Student: The target is a bacterial YcbK family protein, possibly just one domain of it: MTNQTNWRWPDFSRVEMSCRHCEQAYHWPAFMDALQAARDQIGRPFHILSAHRCSLHNARVGGASRSQHLRLAVDIALRDHDPGALYMSLSEAGFTGFGFYTTFIHADMGPVRQWFGTRKARTLWQQD

The starting antibody Fv, VH and VL, is: VH: EVQLVESGGGLVQPGGSLRLSCAASGFDILIHFIHWVRQAPGKGLEWVARISPFLRITRYADSVKGRFTISADTSKNTAYLQMNSLRAEDTAVYYCAKFRGRGGVDSEDVWGQGTLVTVSS VL: DIQMTQSPSSLSASVGDRVTITCRASQDISSDWRKRVAWYQQKPGKAPKLLIYWASDLASGVPSRFSGSGSGTDFTLTISSLQPEDFATYYCQQRVLFTATFGQGTKVEIK

Tutor: Every structure and outcome here is a computational prediction, not a laboratory measurement.

Student: With each chain numbered sequentially, H: and L: marking the heavy and light chains and target residues unprefixed, what do H:S52→K and H:L55→Y do?

Tutor: Both sit in CDR-H2. H:S52 grazes Y87, while H:L55 nestles against Y87, F100, F116 and W125. The calculation strongly disfavors the pair and cannot place the antibody reliably. Both new side chains are larger, so crowding at this aromatic patch is plausible. The starting design remains the parent.

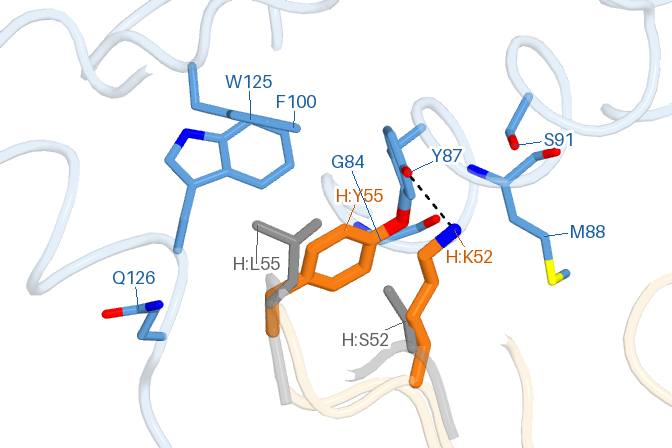
H:S52→K and H:L55→Y near Y87, F100 and W125, with old side chains gray, new ones orange and target residues blue. Dashes in these pictures mark polar contacts in a single prediction; the discussion ignores those that don't recur across predictions.

Student: What about H:R102→G?

Tutor: This CDR-H3 arginine rests on A93. The substitution is favored and becomes the parent. Glycine makes no lasting contact, but L:R34 now reaches A37 and hydrogen-bonds to the A93 backbone. Some contacts go, including the H:R59 salt bridge to D82. Removing a bulky charge may let the antibody settle differently.

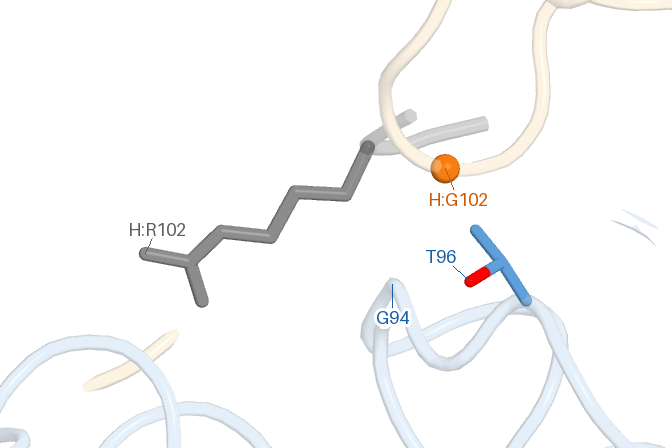
H:R102→G beside G94 and T96.

Student: And H:L55→I, L:W33→Y and L:V96→Y together?

Tutor: H:L55 occupies the aromatic patch. L:W33, in CDR-L1, covers W9, P10 and helix residues D33, Q36, A37 and D40, while L:V96, in CDR-L3, skims Q41. The calculation favors this step, and all three carry forward. The isoleucine keeps leucine's partners. L:Y33 covers less but hydrogen-bonds to the R8 backbone, and L:Y96 lies against Q41, bonding to it through its own backbone. The added bonds may help, though no substitution can be credited alone.

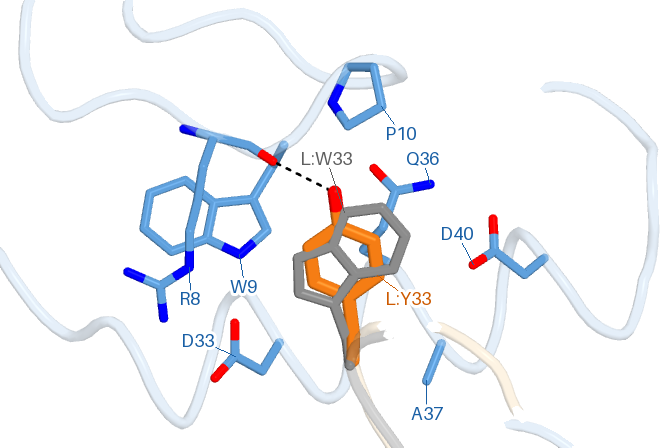
L:W33→Y among R8, W9, D33, Q36 and A37.

Student: How do L:S31→A, L:R36→Y and L:F98→A fare?

Tutor: L:S31 touches A37 and hydrogen-bonds to D40. L:R36 bonds to Q41 and the S89 backbone and leans on E92 and A93. L:F98 spans Q41, A85, M88 and S89. The set is heavily disfavored. L:A31 loses the D40 bond, L:Y36 bonds to the A37 backbone instead, and L:A98 keeps only M88. The combined losses may be too much, but their shares are unclear.

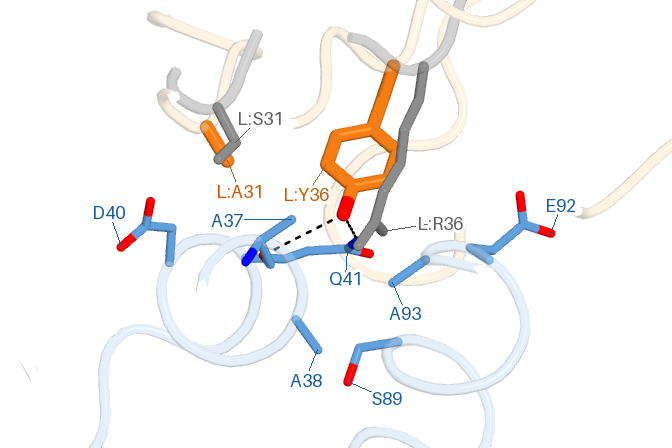
L:R36→Y and L:S31→A near A37, D40, Q41 and E92.

Student: What happens with H:G102→L, H:G103→S and L:F98→M?

Tutor: The glycines brush G94, H:G103 also T96, and L:F98 lies across the two helices. This step is also strongly disfavored. Leucine and serine gain nothing, methionine finds no steady partner, and L:R36 leaves E92. One possibility is that CDR-H3 needs the backbone freedom of glycine.

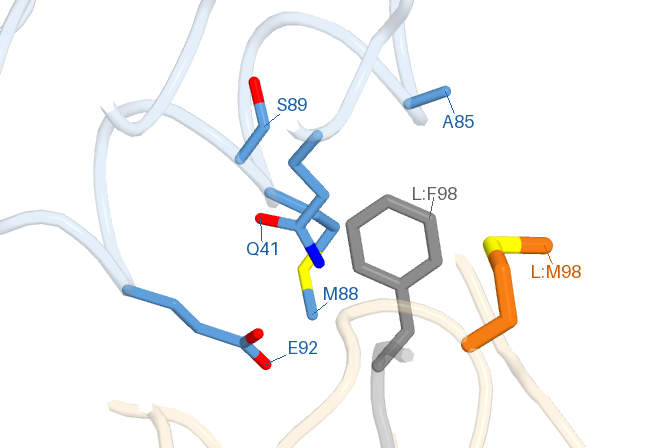
L:F98→M near Q41, A85, M88 and S89.

Student: And H:I31→R, H:F33→P and L:Y33→Q?

Tutor: In CDR-H1, H:I31 touches V112 and Q114, with a backbone bond to the latter, and H:F33 meets Y87 and S91. L:Y33 holds its site by R8 and W9. The calculation disfavors the trio by a wide margin, leaving no trustworthy pose. Two aromatic rings vanish and proline may distort the loop, so several causes are possible.

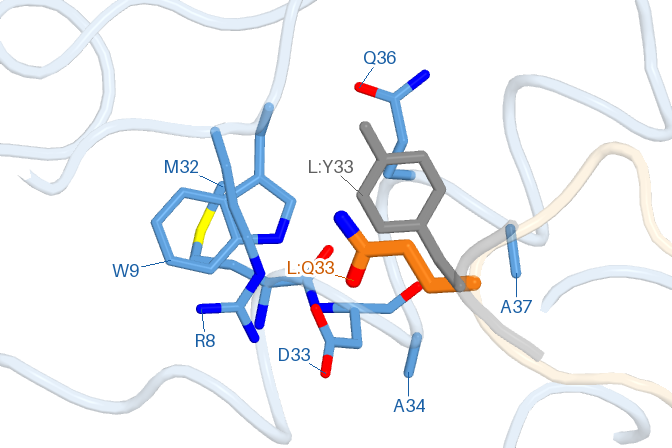
L:Y33→Q near R8, W9, D33 and Q36.

Student: What do H:G104→Y and L:Y33→K give?

Tutor: H:G104 only grazes T96, whereas L:Y33 bonds to R8 and covers W9 and the nearby helix. The result is strongly disfavored. H:Y104 reaches V112, but the lysine hardly touches D33, and L:S31 loses D40. A flexible charged chain probably replaces a flat ring poorly, although the lost glycine could matter too.

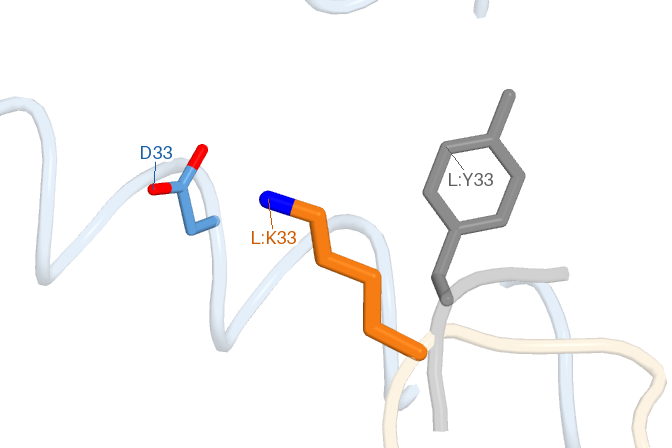
L:Y33→K beside the target's D33.

Student: How about H:F33→M with L:Y33→H?

Tutor: These rings contact Y87 and S91, and the R8 and W9 site, respectively. The pair is disfavored. Methionine keeps Y87 and trades S91 for M88, while histidine merely brushes Q36. Its smaller ring seems unable to match tyrosine's reach, though the methionine may share the cost.

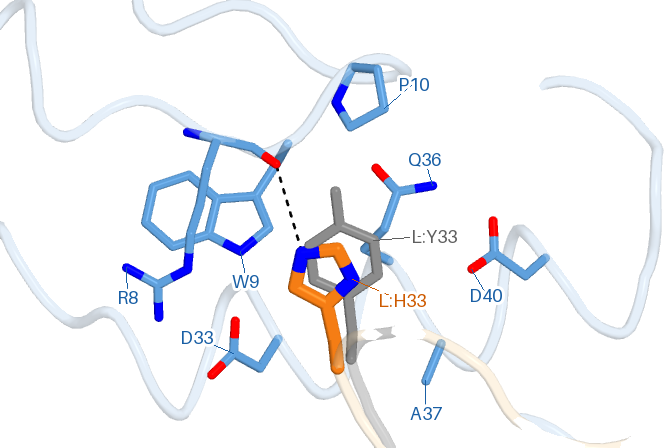
L:Y33→H near R8, W9, D33 and Q36.

Student: What of H:F99→Q with L:R36→Y?

Tutor: H:F99, in CDR-H3, has no stable target contact. L:R36 bonds to Q41 and S89 and lies against E92 and A93. Favored by the calculation, this becomes the parent. H:Q99 hydrogen-bonds to E92, and L:Y36 rests on Q41 and E92 without the arginine's bonds. H:R100 also gains V112, and L:W54 gains A93. Giving the acidic E92 a polar partner may be the advantage. Since L:R36→Y also appeared in a disfavored set, its company seems to matter.

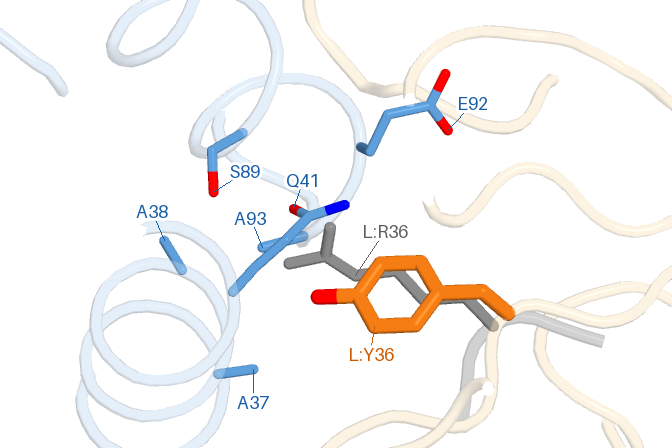
L:R36→Y near Q41, S89, E92 and A93.

Student: Does H:V105→I change anything?

Tutor: In this parent, H:V105 makes no sustained contact with the target. The calculation is indifferent, so the parent stays. Isoleucine makes none either, which probably explains the tie, even though H:S52 picks up a bond to Y87.

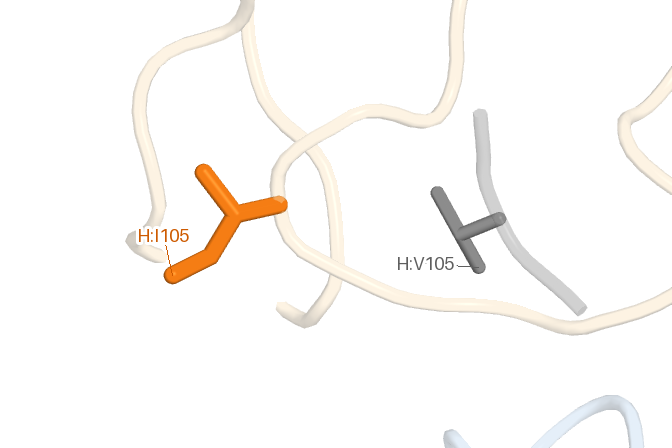
H:V105→I, with no target residue close enough to draw.

Student: And H:I31→L?

Tutor: The isoleucine sits on V112 and Q114, its backbone bonded to Q114. The variant comes out about level and is not kept. Leucine touches both residues, although the bond and the H:R100 contact with V112 disappear. Either aliphatic shape appears adequate.

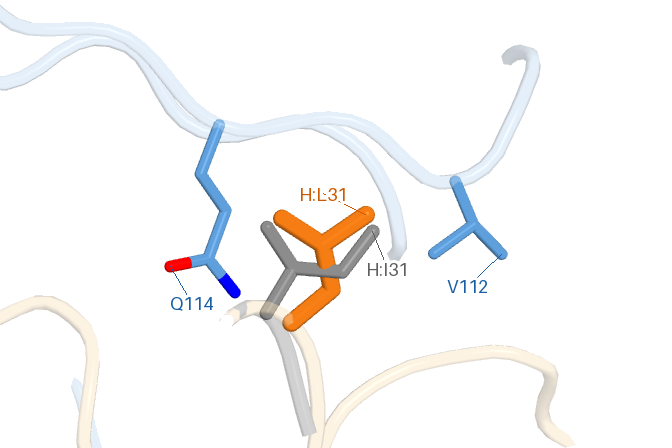
H:I31→L against V112 and Q114.

Student: What do H:F54→R and H:G103→P do?

Tutor: H:F54, in CDR-H2, lies against strand residues F100, Q114, W115 and F116, and its backbone bonds to Q126. H:G103 skims S91 and F95. The calculation strongly disfavors this step, and no dependable pose emerges. A charge on that largely aromatic surface could be responsible, as could proline stiffening CDR-H3.

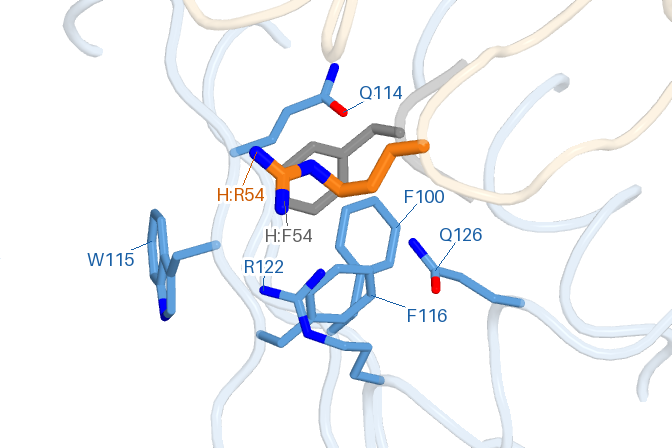
H:F54→R near F100, Q114, W115 and F116.

Student: What about L:F98→G alone?

Tutor: That removes the ring spanning Q41, A85, M88 and S89. It is neither favored nor disfavored, and the parent stands. Glycine only grazes M88, so the contacts do not explain the tie. The ring looks dispensable here, which cautions against blaming this position for the earlier disfavored sets.

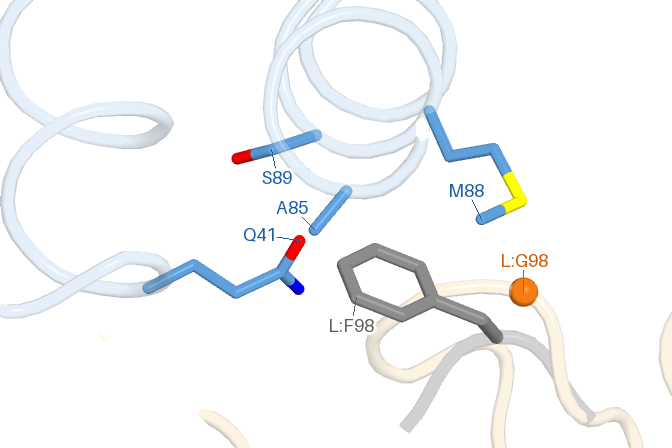
L:F98→G near Q41, A85, M88 and S89.

Student: And H:I31→L, H:D106→G and L:R95→S?

Tutor: H:I31 contacts V112 and Q114, H:D106 has no steady partner, and L:R95, in CDR-L3, leans on E92. The calculation sees little difference, so none is adopted. Leucine keeps Q114, glycine stays out of contact, and serine just brushes Q41 and E92. The H:Q99 bond to E92 also goes, suggesting that it is not essential.

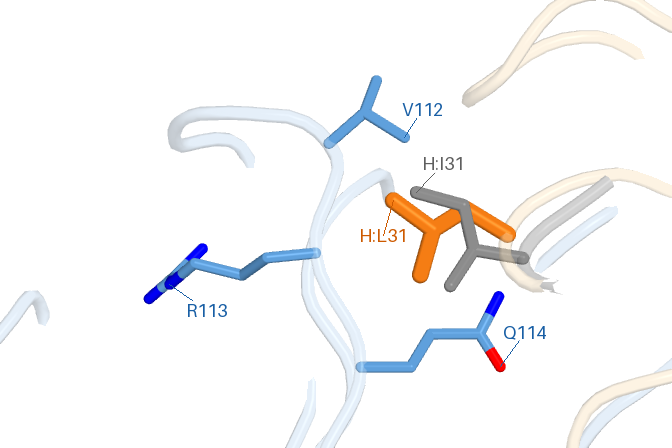
H:I31→L near V112, R113 and Q114.

Student: How do L:S31→T, L:Y33→N and L:Y36→R fare?

Tutor: All are in CDR-L1, where L:S31 touches D40, L:Y33 holds the R8 and W9 site, and L:Y36 covers Q41 and E92. They are strongly disfavored. Threonine and asparagine scarcely reach the target. Arginine bonds to Q41, but H:Q99 loses its E92 bond and L:Y96 its packing on Q41. Since arginine served in earlier parents, losing the L:Y33 ring is a likelier cause, though it is not isolated.

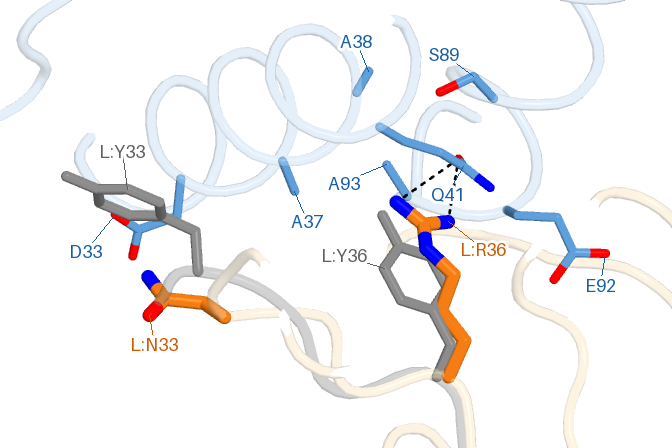
L:Y33→N and L:Y36→R near D33, A37, Q41 and E92.

Student: And H:G101→Y with L:W54→L?

Tutor: The H:G101 backbone bonds to S91. L:W54, in CDR-L2, bonds to the E92 backbone and covers A93 and G94. The calculation disfavors the pair. Tyrosine reaches V112 but loses the S91 bond, and leucine, lacking tryptophan's ring NH, only skims E92. Either loss at this helix end could account for it.

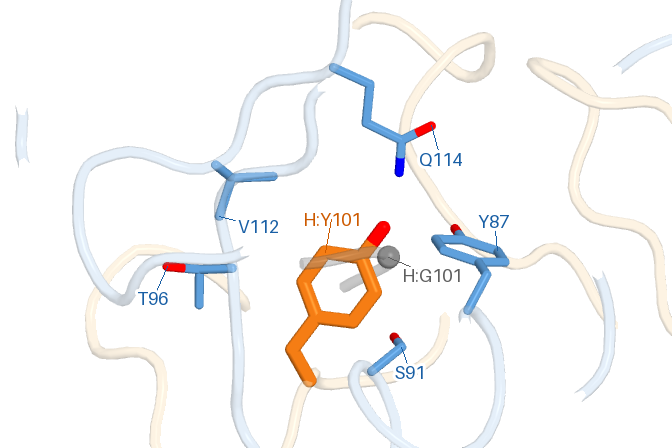
H:G101→Y near Y87, S91, V112 and Q114.

Student: Which design comes out best overall?

Tutor: The one carrying H:L55→I, H:F99→Q, H:R102→G, L:W33→Y, L:R36→Y and L:V96→Y. It is strongly favored over the start, with a confidently predicted interface: VH: EVQLVESGGGLVQPGGSLRLSCAASGFDILIHFIHWVRQAPGKGLEWVARISPFIRITRYADSVKGRFTISADTSKNTAYLQMNSLRAEDTAVYYCAKQRGGGGVDSEDVWGQGTLVTVSS VL: DIQMTQSPSSLSASVGDRVTITCRASQDISSDYRKYVAWYQQKPGKAPKLLIYWASDLASGVPSRFSGSGSGTDFTLTISSLQPEDFATYYCQQRYLFTATFGQGTKVEIK

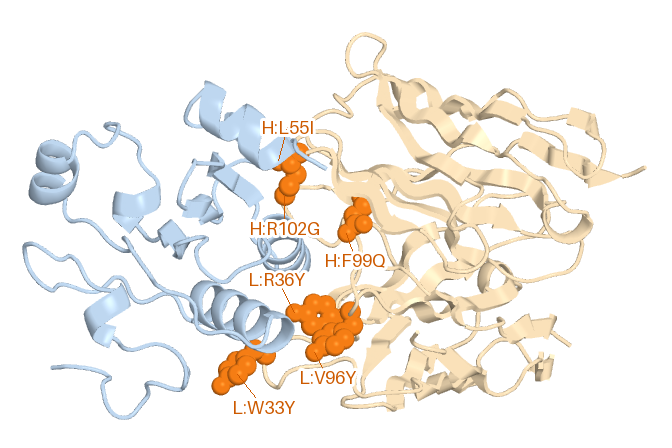
The whole final complex, with the target pale blue, the binder pale orange and side chains that differ from the start as orange spheres.

Student: So what does this target want from a binder?

Tutor: The predictions favor hydrophobic side chains on the aromatic patch of Y87, F100, W115, F116 and W125, supplied by H:F54 and H:I55, with H:F33 alongside. Isoleucine or leucine at H:31 suits V112 and Q114. They favor a large ring at L:33, with tyrosine covering W9 and bonding to R8. Along the helices, L:Y36 and L:Y96 meet Q41, while H:R50, H:Q99, L:R34 and L:W54 offer polar partners to E92 and the A93 backbone.

In CDR-H3, they favor glycine over arginine at H:102, and every step replacing a glycine from H:101 to H:104 is disfavored. So are the steps putting a positive charge at the aromatic patch or a smaller or charged residue in place of L:Y33. Those warnings all come from combined substitutions, so they are tentative. H:105 and L:98 look more forgiving, and L:98 shows that a well-packed residue need not add to predicted binding.